# Antibody side chains against an immunity protein 63 domain

The target is an immunity protein 63 domain-containing protein from Paenibacillus.

Target sequence: MKNKNYYELFPGVLTKGYSNAESVYIEDDLFVFLRPAIKNGYEPFESFNRFEIPKENWVQIISGFVIIREYLYNHQTTELAEYIQPHFKTQTESFLKKYLKNRVLIDEIINDLITWIEEQLITNECITLIGL

Starting antibody Fv, numbered sequentially along its heavy (H:) and light (L:) chains: VH: DVQLKQSGPGLVQPSQSLSITCTVSGFLLMLKNIHWVRQSPGKGLEWLGVILLNGNRLYNAAFISRLTISKDNSKSQVFFKMNSLQANDTGIYYCGRDKGFVYLDYWGQGTSVTVSS VL: DIQMTQTTSSLSASLGDRVTISCRASQDVFERLNWYQQKPDGTVKLLIYYASKLQSGVPSRFSGSGSGTDYSLTISNLEQEDIATYFCQQSRSSPWTFGGGTKLEIK

Backbone model:
């Protein structure tokens, strides 16, 4: 069985008594496609750090997530590659092979992530992104 | 609880403008797209347009010349304005909350609009 | 624009029946197909999204199926509260378009 790496989203700031029970996780393969939207909406972002990303930045990030999801759903490989960066072409092709089998499921997974983010921001001023 | 409450019904004279306010609660307007749809006897349900979470608008080409959608996030309100109404604009006008630009999961109660001659 | 066709404009059925409402798209909508219920008082609710996914709070007697250009909504064990007009809608491309509706009546 292949080891999986994840990125973690924690509602709010990390405080004493950190518990991952409220967190959601993004699989590494999917995060590659979502990272450009995060970077565009939150310029300080880096892959190996912790970021308390404010509510206002999430508005732009979510807009980018929708664009990426539409490109994946519609099999718009050229537009997706331009959005993500050319040097991720091999990962893009590999992920699209998986996606073709599970198009509706992947579309729903990304939409559920967007929904969770929106729900947490009703009561939280930020969501903390944790890279492993 | 998610709600979209629309301003009351209107009797509109021909050539006048229609204005409807959609007031939302139970979610942050700044994080959602809001669409407008109407139902008329001649054309059934028609999608009119959307205001995106970032404030950008997309309009159905058939209405773009006379339709304006705007919002105020701080008041949780979306504003619909359509100019130059004619009799065939009679119908029920709805606002609807978008989920992911895929479907409308909650609808306003509808605003009945009659364009009398 | 993608045209959505519901060839049956009205349908009569008895309480407890199983009814199926059909919807056809003019081109493949890749399961971006939703079903809405409009009650006689004008209230509209989402029933089904992504062709087959049941919206939270909708009774399990509602189900959706289909792919490509052909989709259907099934209501099993019909109840009085199911008297409504049912619309399919595609979100594959802008402008979003709706079927003409199928009015369900109890005979």

All structures and outcomes here come from computation, not measurement.

## H:Phe101→Gly and L:Ser91→Asp

H:Phe101, in CDR-H3, grazes the target's Val66 and Arg69 (target residues carry no prefix). L:Ser91, in CDR-L3, makes no steady contact. Benchmarked against the incumbent, the best design so far, this mutant ranks lower for predicted binding and is dropped. Its placement is uncertain, and neither swap can be singled out.

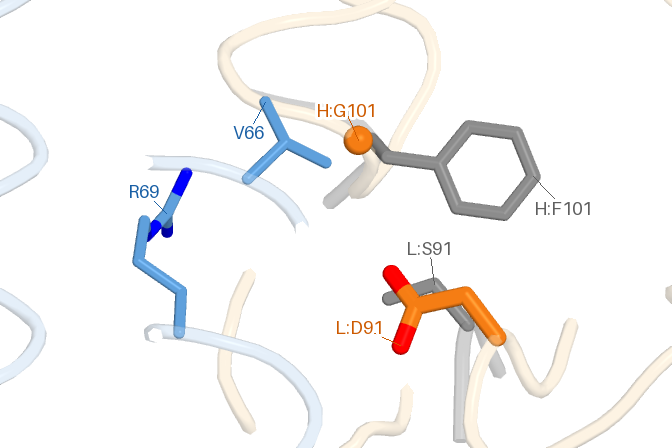
H:Phe101→Gly and L:Ser91→Asp with Val66 and Arg69, showing old side chains in gray, new ones in orange and target residues in blue. Only one of the repeated predictions is pictured each time, with dashes for its possible hydrogen bonds; some don't hold up in repeat predictions, and the text doesn't count them.

## H:Asn54→Asp and L:Phe30→Leu

H:Asn54, in CDR-H2, brushes Gln60 and Ser63. L:Phe30, in CDR-L1, rests against Tyr73 and Arg103, and its backbone hydrogen-bonds to Tyr73. Relative to the incumbent, the pair strengthens the predicted association, and both swaps are kept. The aspartate skims Val59 and Ser63, and the leucine only grazes Tyr73 and Arg103. These light contacts do not explain the gain.

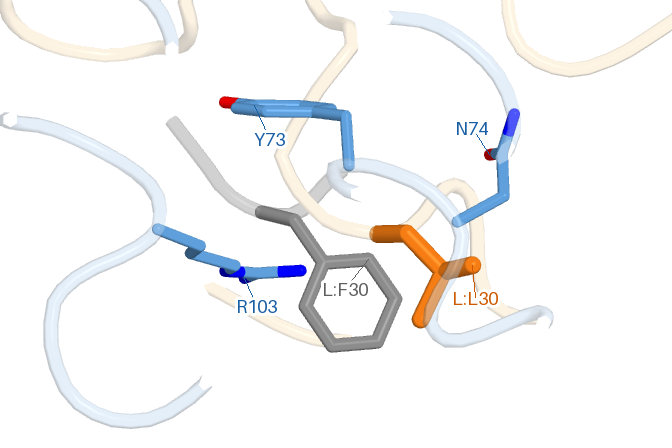
L:Phe30→Leu with Tyr73, Asn74 and Arg103.

## H:Gly100→Ala

In the new incumbent, H:Gly100 of CDR-H3 lightly touches Arg69 and Glu70. For this mutant, the predicted result is a large gain in binding, so it becomes the incumbent.

The alanine meets Asn111, and its backbone hydrogen-bonds to Arg69, as glycine's does in the starting design. Elsewhere, H:Met30 gains contact with Glu56, and L:Tyr50 with Val104. The added methyl probably fills a small gap while restricting the loop's flexibility.

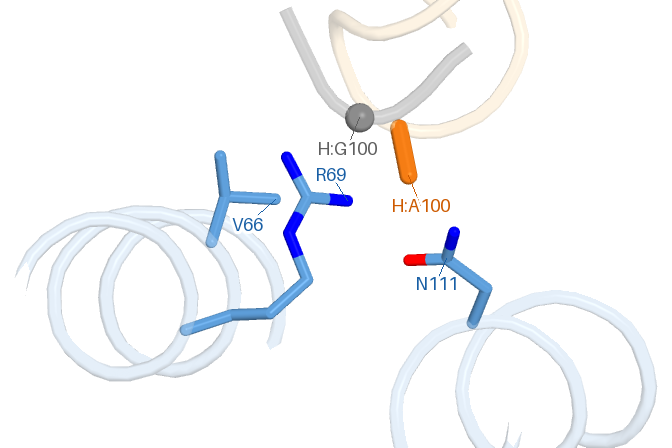
H:Gly100→Ala with Val66, Arg69 and Asn111.

## H:Leu28→Tyr

H:Leu28, in CDR-H1, nestles against Lys55, Leu121 and Ile122. When you put tyrosine here, predicted affinity falls sharply, and the incumbent stays. No reliable complex emerges. Leucine plausibly fits these aliphatic surfaces, including the lysine's hydrocarbon stem, better than a long, rigid ring with a polar tip.

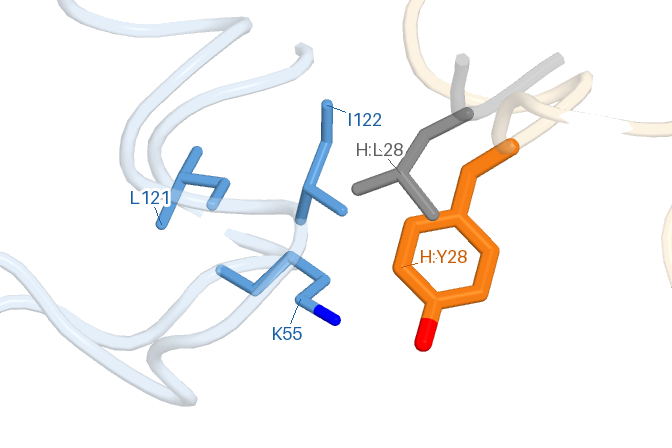
H:Leu28→Tyr with Lys55, Leu121 and Ile122.

## L:Tyr50→Asp

L:Tyr50, in CDR-L2, lies against Val104, Asp107 and Glu108 and hydrogen-bonds to Asp107 and Asn111. If the binder undergoes this swap, its complex is expected to form far less readily, so tyrosine remains. The mutant cannot be placed with confidence. Aspartate likely gives up the ring's broad contact while bringing negative charge to an acidic patch.

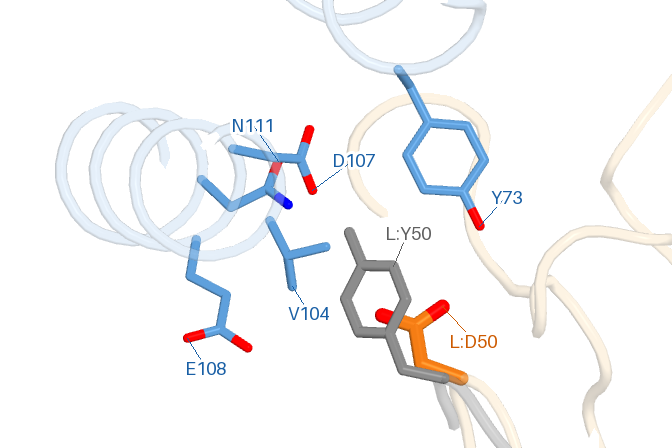
L:Tyr50→Asp with Tyr73, Val104, Asp107, Glu108 and Asn111.

## L:Arg32→Trp and L:Arg92→Thr

L:Arg32, in CDR-L1, forms salt bridges with Glu70 and Asp107 and leans on Tyr73, despite the like charge of nearby Arg69. L:Arg92, in CDR-L3, hydrogen-bonds to Asn74. Against the incumbent, this mutant ranks far lower for predicted binding and is discarded. Its position is unresolved. Tryptophan cannot form salt bridges, and threonine may be too short to reach Asn74, so either could contribute.

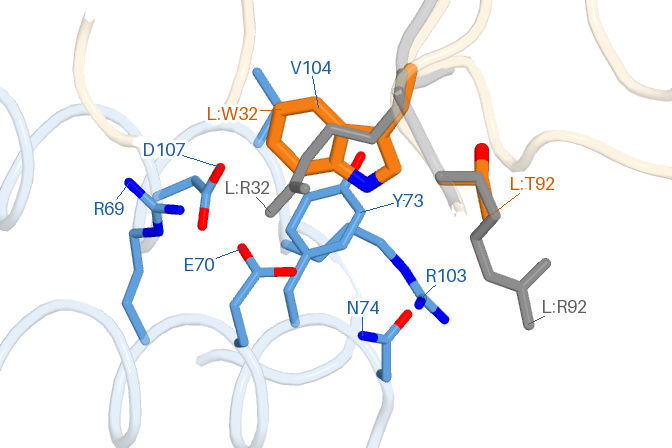
L:Arg32→Trp and L:Arg92→Thr, laid onto the earlier design's pose, with Arg69, Glu70, Tyr73, Asn74 and Asp107.

## H:Leu28→Trp

This swap again replaces the leucine beside Lys55, Leu121 and Ile122. It greatly weakens the modelled association, and the incumbent stands. As with tyrosine, no dependable arrangement appears. Tryptophan offers ample hydrophobic surface, which suggests that size and shape matter here too.

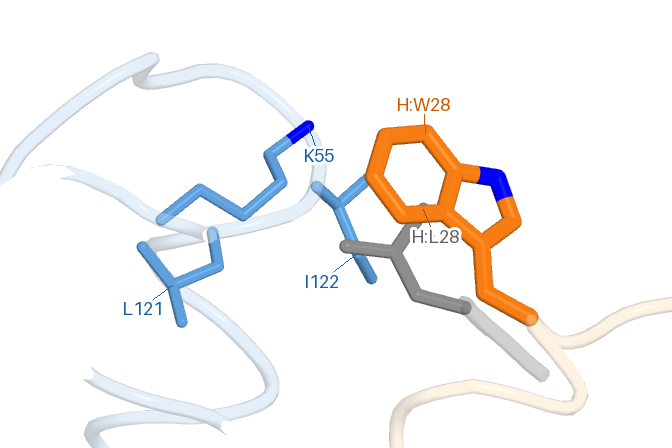
H:Leu28→Trp with Lys55, Leu121 and Ile122.

## L:Arg32→Leu

Here the arginine that bridges Glu70 and Asp107 and touches Tyr73 changes alone. The computed result is a large loss of binding relative to the incumbent, so arginine stays.

Leucine keeps the Tyr73 contact but loses the salt bridges. L:Tyr50 also leaves Val104, and L:Arg92 loses its bond to Asn74. Pairing with the acids apparently outweighs any repulsion from Arg69 and may steady neighboring loops.

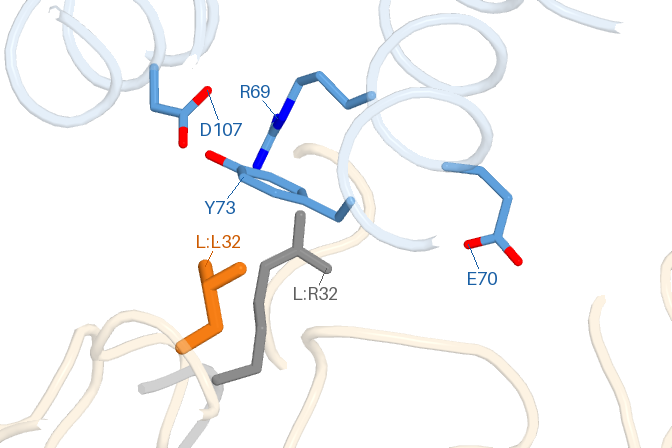
L:Arg32→Leu with Arg69, Glu70, Tyr73 and Asp107.

## H:Leu31→Asn and H:Leu53→Val

H:Leu31, in CDR-H1, sits against Val59, Glu118 and Leu121, while H:Leu53, in CDR-H2, covers Val59 and Ile62. When you make both swaps, predicted affinity drops steeply, and neither is kept. The model offers no trustworthy placement. A polar amide and a shorter side chain may both cover this largely hydrophobic patch poorly, but their effects cannot be separated.

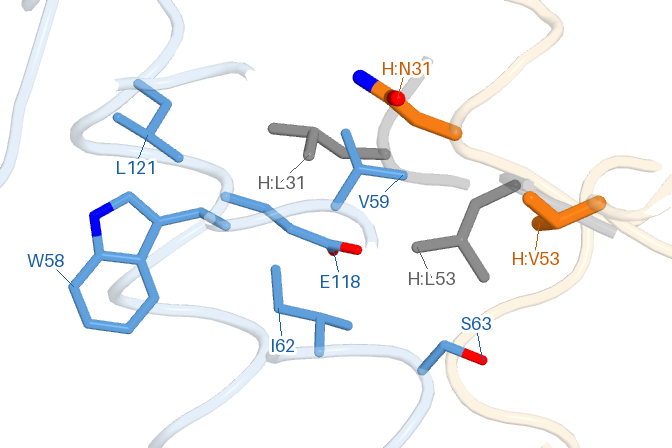
H:Leu31→Asn and H:Leu53→Val with Val59, Ile62, Glu118 and Leu121.

## H:Lys32→Val and L:Arg92→Lys

H:Lys32, in CDR-H1, lies along Glu118 and forms a salt bridge with it, while L:Arg92 hydrogen-bonds to Asn74. If the binder takes both swaps, the complex is predicted to form much less readily, so the incumbent holds.

Valine merely brushes Glu118, and the new lysine skims Tyr73 and Asn74. L:Tyr50 loses Val104. Meanwhile H:Lys99 gains a salt bridge to Glu119, H:Ala100 reaches Ile114, and the L:Val29 backbone bonds to Tyr73. These additions apparently cannot offset the lost interactions, though which swap costs more is unknown.

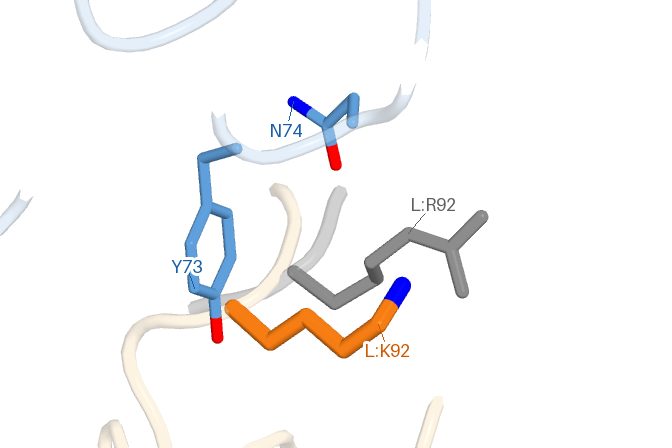
L:Arg92→Lys with Tyr73 and Asn74.

## H:Leu28→Ala and H:Phe101→Asp

H:Leu28 contacts Lys55, Leu121 and Ile122, whereas H:Phe101 just grazes Val66 and Arg69. Benchmarked against the incumbent, the mutant ranks much lower for computed binding and is set aside. Its pose is uncertain. Alanine may underfill the leucine's site, but the added charge could also be responsible.

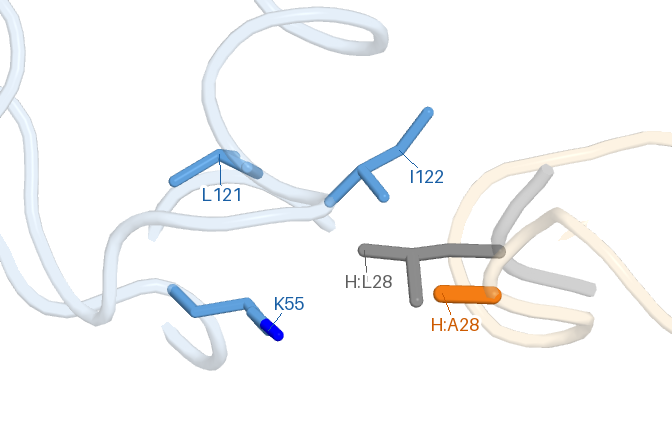
H:Leu28→Ala with Lys55, Leu121 and Ile122.

## H:Phe101→Leu and L:Tyr50→Asp

H:Phe101 skims Val66 and Arg69, and L:Tyr50 engages Val104, Asp107, Glu108 and Asn111. Relative to the incumbent, these swaps greatly weaken the predicted association and are not retained.

Leucine settles against Val66, while the aspartate sits near the like-charged Asp107. H:Lys99 gains a hydrogen bond to Thr115 and L:Leu30 reaches Asn74, but H:Ala100 loses Asn111 and L:Arg92 loses its Asn74 bond. L:Tyr50→Asp is very costly alone, so it probably suffices to explain this loss.

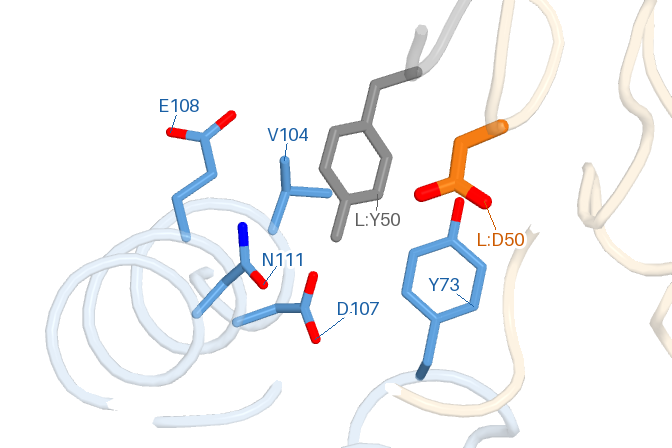
L:Tyr50→Asp with Tyr73, Val104, Asp107, Glu108 and Asn111.

## H:Phe27→Leu and H:Phe101→Arg

Both rings make marginal contacts, H:Phe27 of CDR-H1 with Ile122, and H:Phe101 with Val66 and Arg69. The predicted result for binding is a large loss, leaving the incumbent unchanged. No convincing complex is modelled. The new arginine might repel Arg69, or H:Phe27 might support its loop, but the contacts settle neither idea.

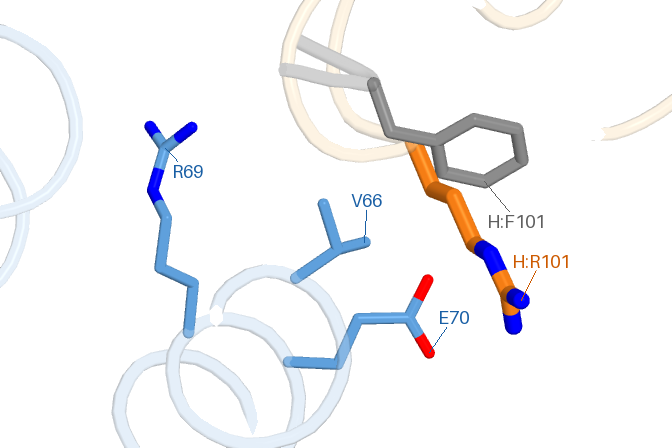
H:Phe101→Arg with Val66, Arg69 and Glu70.

## H:Phe101→Gly and L:Ser94→Thr

H:Phe101 brushes Val66 and Arg69, while L:Ser94, in CDR-L3, has no steady contact. When you put in both swaps, predicted affinity rises, and this mutant becomes the incumbent.

Glycine only grazes Arg69 and threonine makes no lasting contact, leaving the gain unexplained. The same glycine appears in the first, lower-ranked mutant, so its partner swap or the background, which now includes H:Ala100, probably matters.

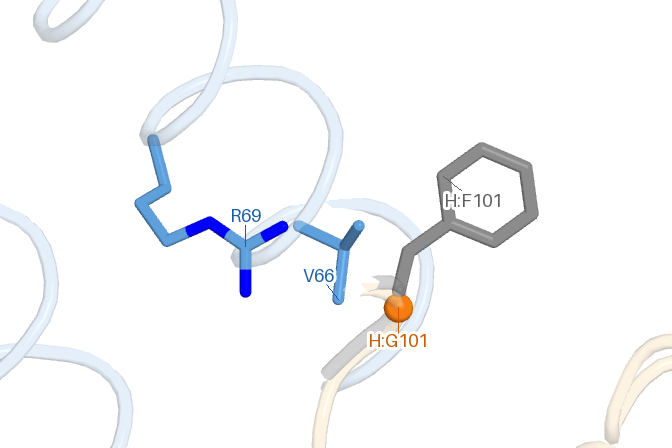
H:Phe101→Gly with Val66 and Arg69.

## What this target wants from a binder

The best design carries H:Asn54→Asp, H:Gly100→Ala, H:Phe101→Gly, L:Phe30→Leu and L:Ser94→Thr. Its predicted binding is far better than the start's, with a confidently modelled interface.

Final sequence: VH: DVQLKQSGPGLVQPSQSLSITCTVSGFLLMLKNIHWVRQSPGKGLEWLGVILLDGNRLYNAAFISRLTISKDNSKSQVFFKMNSLQANDTGIYYCGRDKAGVYLDYWGQGTSVTVSS VL: DIQMTQTTSSLSASLGDRVTISCRASQDVLERLNWYQQKPDGTVKLLIYYASKLQSGVPSRFSGSGSGTDYSLTISNLEQEDIATYFCQQSRSTPWTFGGGTKLEIK

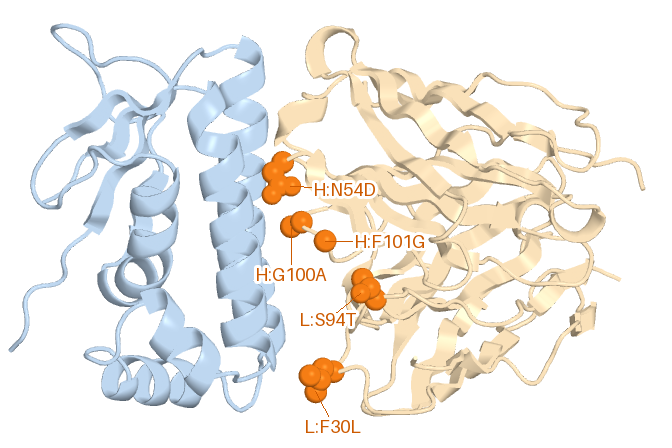
The whole final complex, with the target pale blue, the binder pale orange and side chains that differ from the start as orange spheres.

On this helical surface, the predictions favor leucine at H:28 against Lys55, Leu121 and Ile122. They also favor keeping H:Leu31 and H:Leu53 around Val59, though these are tested only together. Alanine at H:100, beside Arg69 and Asn111, gives the only isolated gain. In the final model L:Leu30 holds Tyr73 through both side chain and backbone, so no ring seems required at L:30 or H:101.

The target's acids suit positive partners: L:Arg32 for Glu70 and Asp107 and, with less direct support, H:Lys32 for Glu118 and the untested L:Lys53 for Glu108. L:Tyr50 supplies a ring and hydrogen bonds around Asp107 and Asn111, and L:Arg92 reaches Asn74.

The predictions argue against bulky aromatics at H:28, aspartate at L:50 and hydrophobic replacements for L:Arg32. More tentatively, they discourage shrinking the interface leucines, replacing H:Lys32 or L:Arg92, and placing charge at H:101.